# Redesigning a nanobody against a Microterricola ASCH domain-containing protein

Target, an ASCH domain-containing protein from Microterricola: MSFPTVDGLRTMELGHPGSSRTFLNDCVLNGTKRATAGLLSEYVDEGEPWEHVGERMVLVDDDTQPLGTIEITRVEETTFAEVTWEFAAAEGEGYADLAEWRSTHVEFWARSGDTVTDDTPVLCIYFDLISRGGVLHPAG

Starting nanobody, numbered sequentially along the chain: QVQLQESGGGLVQPGGSLRLSCAASGTIVSEVLMGWYRQAPGKERELVASINFKGRTVYAESVEGRFTISRDNVKNTLYLQMNSLKPEDTAMYYCRDYERDSWGQGTQVTVSS

Predicted complex (target, then binder):
Amino acid sequence: MSFPTVDGLRTMELGHPGSSRTFLNDCVLNGTKRATAGLLSEYVDEGEPWEHVGERMVLVDDDTQPLGTIEITRVEETTFAEVTWEFAAAEGEGYADLAEWRSTHVEFWARSGDTVTDDTPVLCIYFDLISRGGVLHPAG
Amino acid sequence: QVQLQESGGGLVQPGGSLRLSCAASGTIVSEVLMGWYRQAPGKERELVASINFKGRTVYAESVEGRFTISRDNVKNTLYLQMNSLKPEDTAMYYCRDYERDSWGQGTQVTVSS
């Protein structure tokens, strides 16, 4: 079974589909978002390997249109309680502190039906945008 | 139906300031994720600043410290205060409501000596 790819690279789908994904993608494209988190249980449930350092991935929108190419720079397994401020700041989403990062992610994962606790394993993935691609549509 | 109307653009010298406004109807700016984008000729549109319903803000690295997004909930209006303007800030600036995927028509900012 093959997983979705673009130009032979795995795709990165940020956040929930819709406005959340659009916003997170735009944060990557404007240079501020350089990290994302996933639950290890999601990798196990989907049978997907972790991202690895040096892997290039295609950032995509809801229609699987390529927006840019990222390169993974760091991958760290941790627990929800031990996520660092360095990581939360690298997410580039404007968090004021770890408490805000935690409450936001509890809500985010709850919308997917996932309950997180302090011991929940989390994969912290850092990346750089290496090229922009795709068409950004004008207003209207 | 959401309607967004930008104003406040114009011609300004480097180092100057402008305040952009985005008057909204059909949406409540304090209850949704709102953003300012810009597009220079020949470039892709980019997110400049955003503010969510909790007041959390994100800025593009190129404008941080110089631009401030805010809103007036009574007037239902989104603002972008732009200080220390540089020629590279020249662009058409657009207001966006993310939830309804709605855009304004844009207001031109031109920074030149």

Every structure and binding outcome here comes from computation rather than experiment.

## Arg56 to Ile, Val58 to Trp

In the nanobody's CDR2, Arg56 forms a salt bridge with target Glu100, hydrogen-bonds to Thr104 and the Glu93 backbone, and rests against Gly94 and Tyr95. Nearby Val58 touches target Phe23 and Glu93. What happens with isoleucine and tryptophan here?

Result: The pair is predicted to diminish binding greatly, and no reliable complex emerges. Lost polar contacts or tryptophan's bulk could be responsible. The starting design remains the current lead.

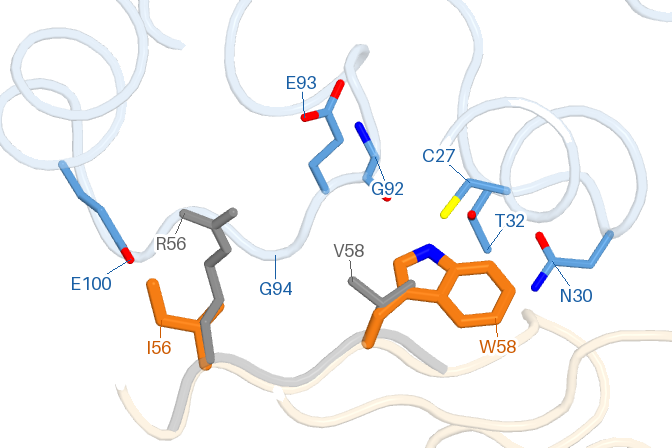
Arg56 to Ile and Val58 to Trp are overlaid on the earlier pose, with old side chains gray, new ones orange and target residues, including Glu93 and Glu100, blue. These views use one predicted model apiece and draw its polar contacts as dashes; some don't hold up in repeat predictions, and the text doesn't count them.

## Leu33 to Phe, Tyr59 to Phe

Leu33 in CDR1 lies against target Phe23, while Tyr59 in CDR2 grazes target Thr32. How does phenylalanine fare at both positions?

Result: Predicted binding diminishes sharply, leaving the nanobody's placement uncertain. A rigid ring at 33 may crowd target Phe23, though the lost hydroxyl at 59 could also matter.

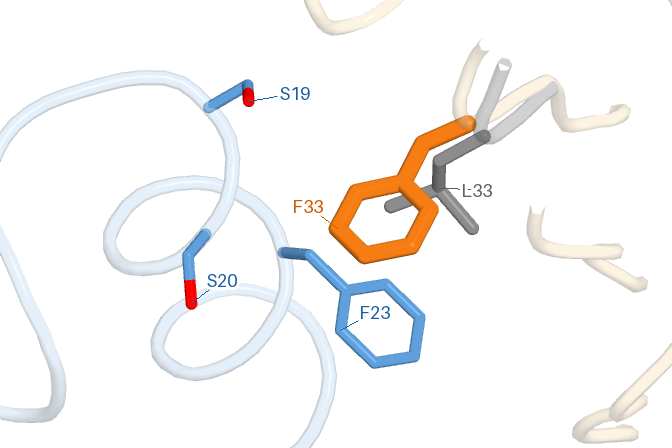
Leu33 to Phe appears beside target Ser19, Ser20 and Phe23.

## Arg56 to Lys, Tyr98 to Arg

Arg56 pairs with target Glu100, and Tyr98 in CDR3 contacts target Thr22 and Phe23. What do lysine and arginine bring?

Result: They are predicted to diminish binding severely, with no dependable pose. Lysine keeps the charge but may bridge fewer partners, and arginine may suit the target's ring poorly.

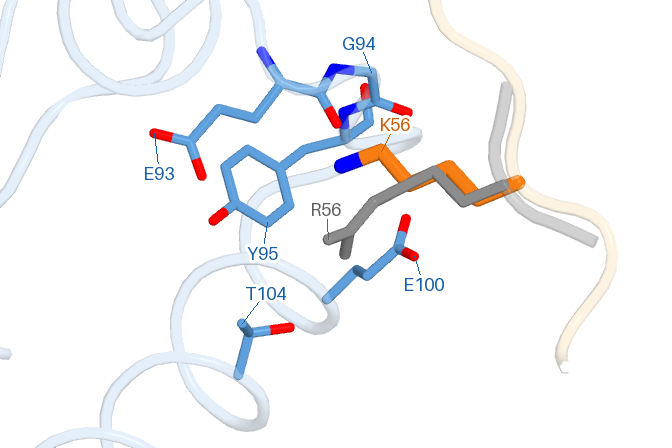
Arg56 to Lys is placed on the earlier pose near target Glu93, Glu100 and Thr104.

## Thr57 to Ile, Tyr59 to Arg

These CDR2 residues only brush the target, Thr57 at Gly94 and Tyr59 at Thr32. Does changing the rim matter?

Result: This design is predicted to boost binding and becomes the current lead. Both contacts stay marginal, while framework Arg45 gains a backbone hydrogen bond to target Arg132. The benefit may be indirect.

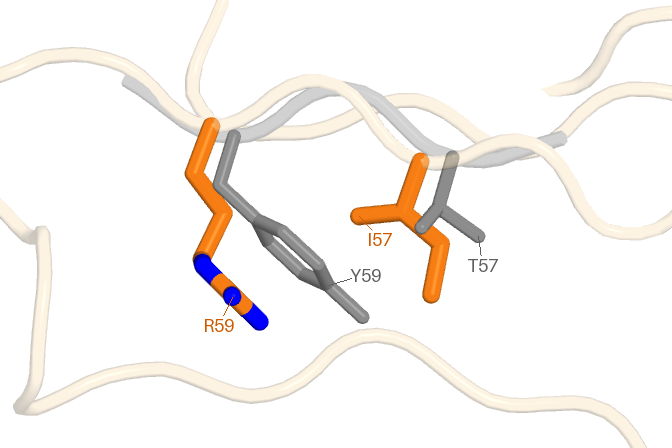
Thr57 to Ile and Tyr59 to Arg appear with no target residue close enough to draw.

## Leu33 to Lys, Tyr98 to Gln

Leu33 and Tyr98 of the current lead both press against target Phe23. How do polar replacements compare?

Result: Modelled binding is greatly diminished, and the complex is uncertain. The target's ring probably prefers hydrophobic neighbours.

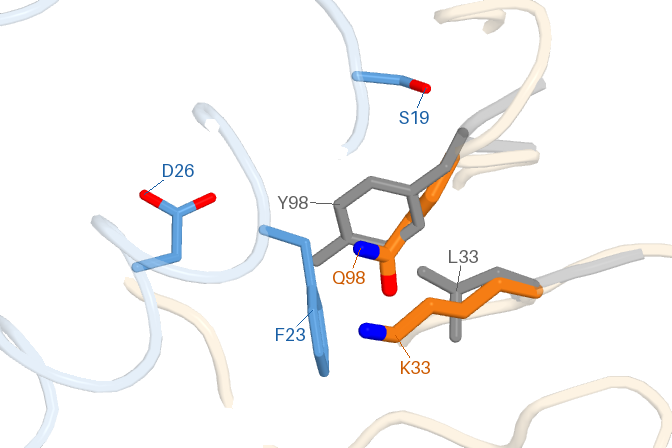
Leu33 to Lys and Tyr98 to Gln are overlaid on the earlier pose near target Phe23 and Asp26.

## Leu33 to Lys, Ser50 to Arg

Target Phe23 meets the nanobody's Leu33 and, faintly, Ser50 in CDR2. What if both become positively charged?

Result: The changes are predicted to diminish binding steeply, without a trustworthy pose. Burying two charges beside a nonpolar ring is likely costly.

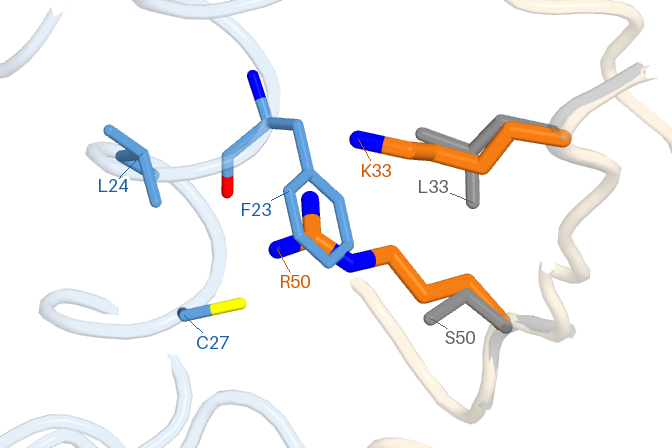
Leu33 to Lys and Ser50 to Arg sit on the earlier pose by target Phe23, Leu24 and Cys27.

## Leu33 to Ile, Tyr98 to Arg

Both nanobody residues touch target Phe23. What follows when one becomes its isomer and the other takes a charge?

Result: Computed binding diminishes greatly, and no clear arrangement emerges. Arginine at 98 is again a suspect, although isoleucine's different branching cannot be excluded.

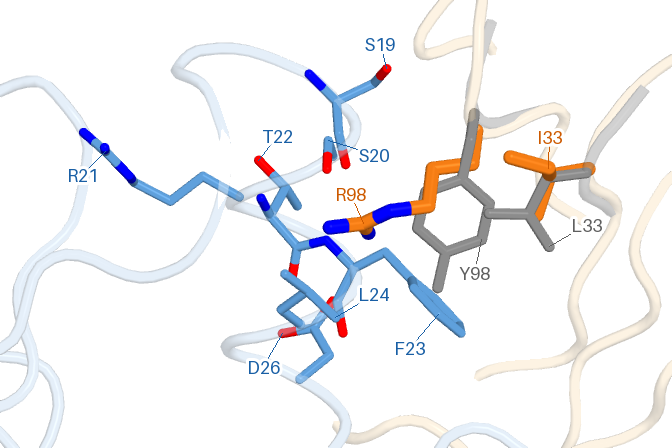
Leu33 to Ile and Tyr98 to Arg are laid on the earlier pose near target Thr22, Phe23 and Asp26.

## Arg59 to Asn, Tyr98 to Glu

Arg59 skims target Thr32, and Tyr98 leans on target Phe23. How does a more negative surface fare?

Result: It is predicted to diminish binding heavily, leaving the contacts unresolved. Glutamate may both sacrifice ring packing and repel target Asp26.

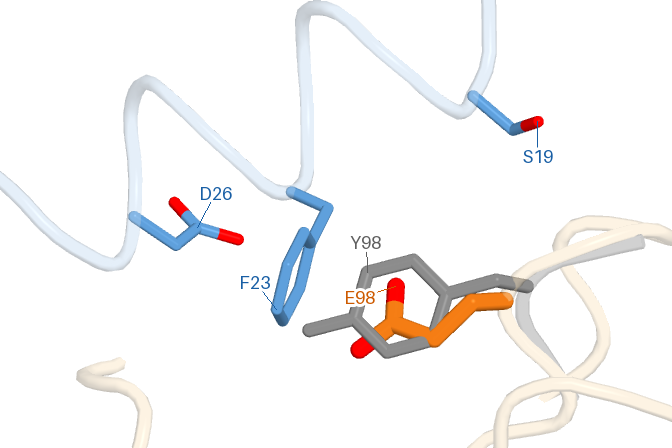
Tyr98 to Glu is set on the earlier pose beside target Ser19, Phe23 and Asp26.

## Ser50 to Pro, Arg59 to Tyr

Ser50 and Arg59 lightly touch target Phe23 and Thr32, respectively. What does proline do alongside the restored tyrosine?

Result: Predicted binding is much diminished, with no reliable pose. Since the starting design accommodates Tyr59, backbone disruption by proline is the likelier cause.

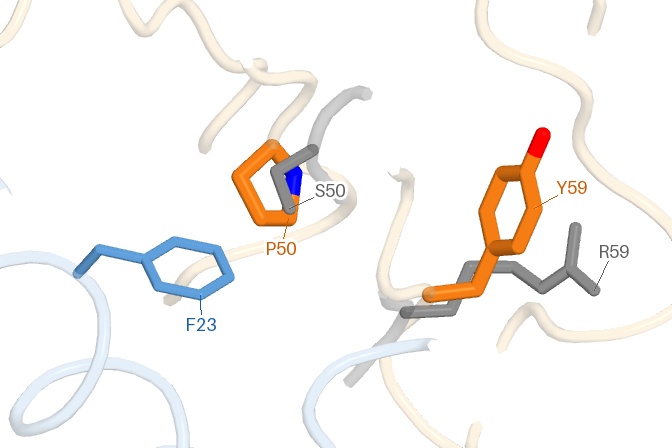
Ser50 to Pro and Arg59 to Tyr are shown with target Phe23.

## Arg56 to Lys, Tyr98 to Phe

Arg56 links target Glu93, Glu100 and Thr104, while Tyr98 meets target Phe23. What comes of two conservative changes?

Result: Together they are predicted to diminish binding sharply, and the pose is uncertain. Either arginine's branched hydrogen-bonding tip or tyrosine's hydroxyl may be missed.

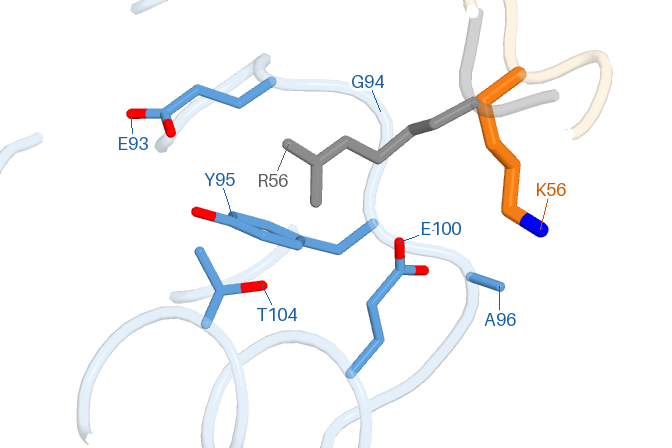
Arg56 to Lys appears among target Glu93, Tyr95, Glu100 and Thr104.

## Arg56 to Lys, Arg59 to Pro

Arg56 holds target Glu100, and Arg59 grazes target Thr32. What if lysine comes with proline instead?

Result: Again, modelled binding diminishes greatly without a credible complex. Proline may distort CDR2, but three poor designs now share Lys56, suggesting that charge alone is insufficient there.

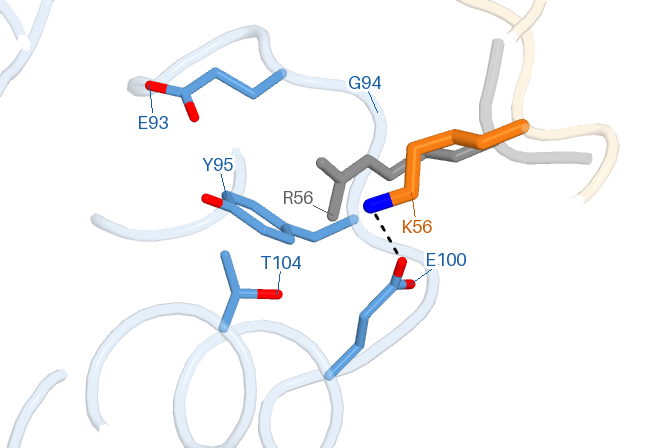
Arg56 to Lys is drawn with target Glu93, Gly94, Glu100 and Thr104.

## Phe53 to His, Arg59 to Leu

In CDR2, Phe53 has no consistent target contact, and Arg59 just reaches target Thr32. How do histidine and leucine compare?

Result: The pair is predicted to boost binding, making this the current lead. His53 still lacks a steady partner and Leu59 only brushes target Thr32, so the contacts do not explain the gain.

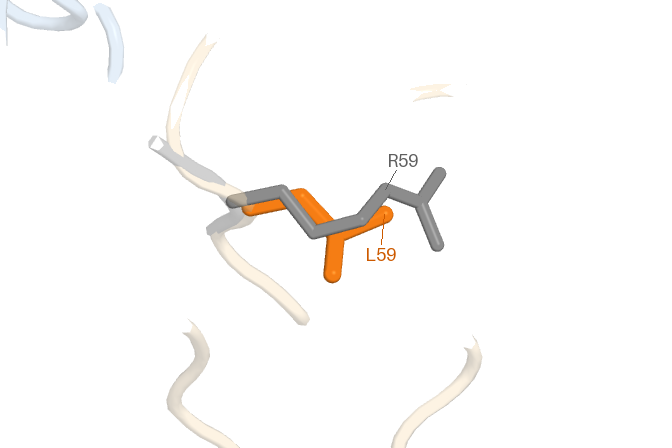
Arg59 to Leu is shown with no target residue near enough to include.

## Leu59 to Ile, Tyr98 to Phe

Leu59 skims target Thr32, and Tyr98 rests on target Phe23. What happens when a branch moves and a hydroxyl goes?

Result: Predicted binding gets a boost, and both changes join the current lead. Phe98 contacts target Thr22 and Phe23, Ile59 stays peripheral, and Ser50 loses some packing against Phe23. A plain ring may suit this helix, though neither change is isolated. Its acceptance points to lysine as the problem in the earlier Lys56 and Phe98 design.

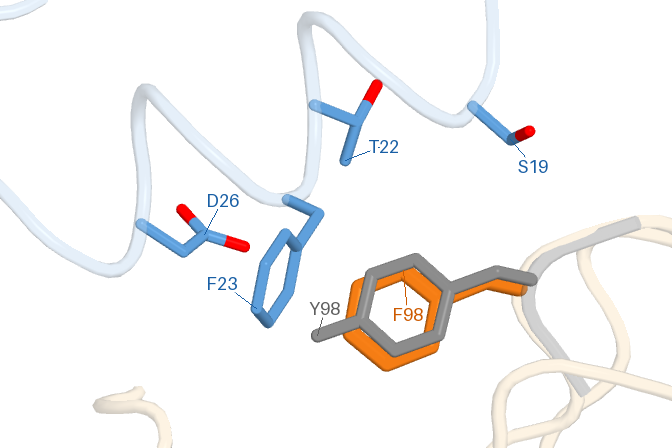
Tyr98 to Phe faces target Ser19, Thr22, Phe23 and Asp26.

## Arg96 to Ile, Glu99 to Gln

In CDR3, Arg96 forms a salt bridge with target Asp26, while Glu99 hardly reaches target Ser19. What does removing both charges do?

Result: This is predicted to diminish binding severely, with no dependable placement. Losing the salt bridge is the more plausible cause.

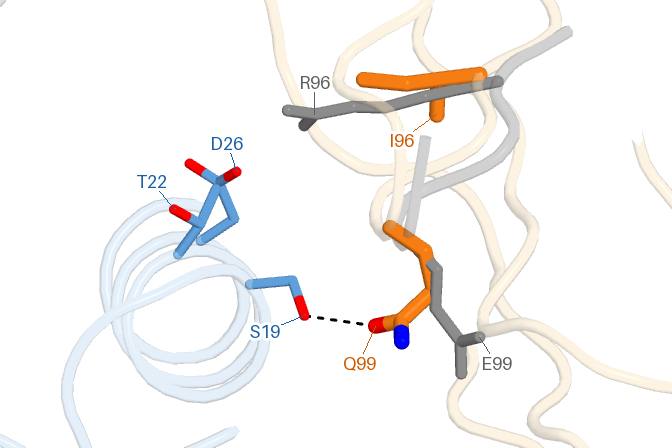
Arg96 to Ile and Glu99 to Gln appear near target Ser19, Thr22 and Asp26.

## Arg56 to Leu, Phe98 to Ser

Arg56 bonds to target Glu93, Glu100 and Thr104, and Phe98 covers target Thr22 and Phe23. What if polar and nonpolar trade places?

Result: Computed binding diminishes drastically, and the interface is unresolved. Both sites probably suffer, since leucine's side chain cannot hydrogen-bond and serine offers little packing surface.

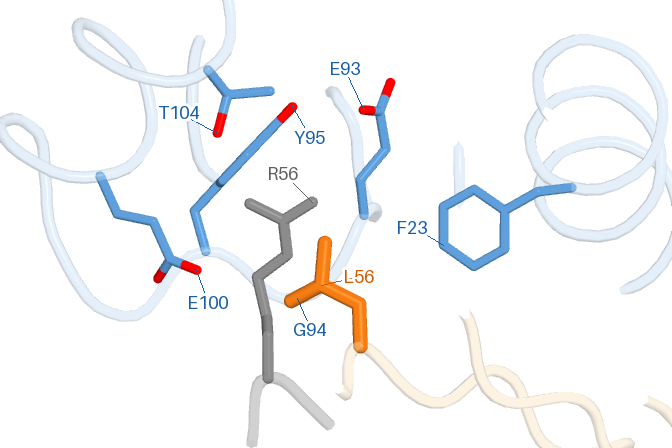
Arg56 to Leu is shown with target Phe23, Glu93, Glu100 and Thr104.

## Ser50 to Trp, Arg56 to Asn

Ser50 brushes target Phe23, while Arg56 extends to target Glu100. How does enlarging one and shortening the other turn out?

Result: The combination is predicted to diminish binding greatly, yielding no convincing pose. Tryptophan may not fit, and asparagine lacks arginine's reach and charge.

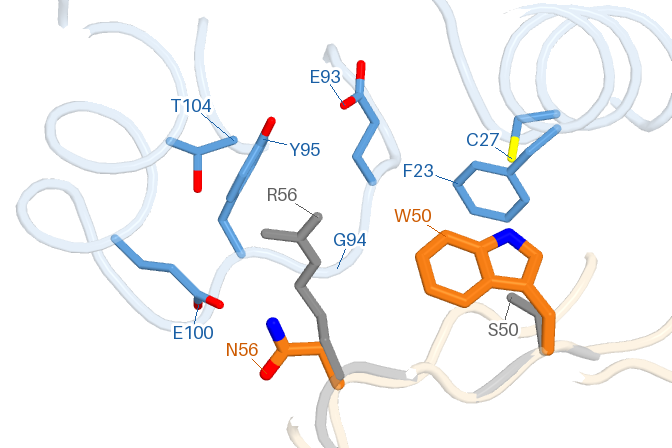
Ser50 to Trp and Arg56 to Asn are overlaid on the earlier pose near target Phe23, Glu93 and Glu100.

## Ile57 to Phe, Phe98 to Tyr

Ile57 grazes target Gly94, and Phe98 lies against target Thr22 and Phe23. What do an added ring and a restored hydroxyl bring?

Result: Predicted binding diminishes sharply. Tyr98 keeps the packing and adds a hydrogen bond to target Asp26, while Phe57 still only grazes Gly94. Arg56 gains contact with target Ala96 but loses its Glu93 backbone bond and Gly94 packing, and framework Glu44 stops packing against target Arg132. Since earlier leads carry Tyr98, Phe57 displacing its neighbour Arg56 is a plausible explanation.

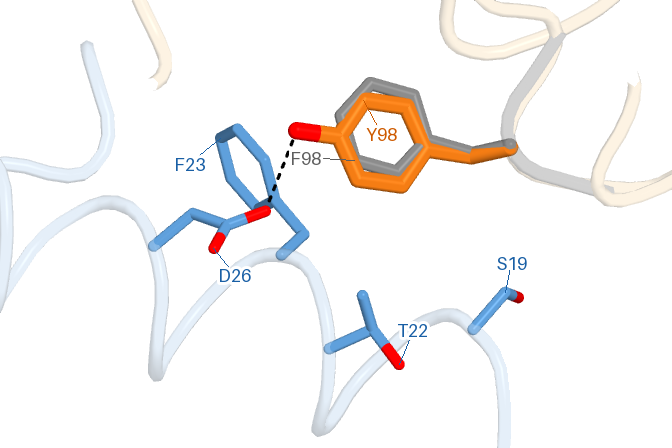
Phe98 to Tyr appears beside target Ser19, Thr22, Phe23 and Asp26.

## What this target wants from a binder

The best design carries Phe53 to His, Thr57 to Ile, Tyr59 to Ile and Tyr98 to Phe. Together these are predicted to boost binding greatly over the start, with a confidently modelled interface.

Final nanobody: QVQLQESGGGLVQPGGSLRLSCAASGTIVSEVLMGWYRQAPGKERELVASINHKGRIVIAESVEGRFTISRDNVKNTLYLQMNSLKPEDTAMYYCRDFERDSWGQGTQVTVSS

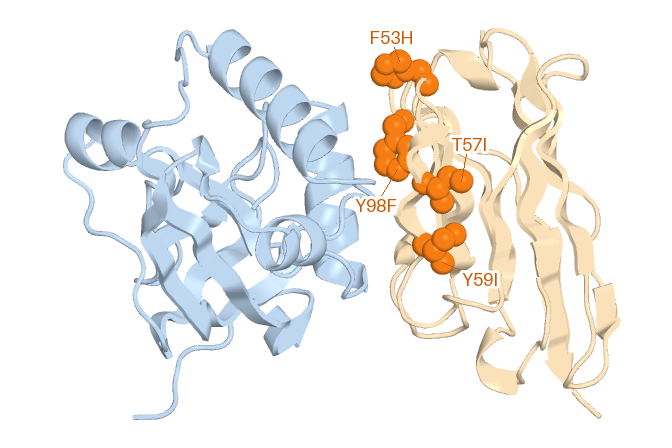
The final complex shows the target in pale blue, the nanobody in pale orange and its changed side chains as orange spheres.

The predictions favor hydrophobic cover for target Phe23, supplied by nanobody Leu33, Leu47, Val58 and an aromatic ring at 98. They also favor two arginines: Arg96 opposite target Asp26, and Arg56 spanning target Glu100, Thr104 and the loop from Glu93 to Tyr95. The framework contributes too, with Tyr37 hydrogen-bonding to target Asp26, Leu47 and Ala60 meeting Asn30, and Glu44 and Arg45 meeting Arg132.

Peripheral nanobody positions 53, 57 and 59 offer the most room for tuning. Because every design pairs two changes, single-residue lessons remain inferences. Still, the predictions argue against replacing Arg56, even with lysine, removing Arg96, putting charged or small polar side chains at 33 or 98, introducing proline at 50 or 59, and adding large rings at 50, 57 or 58.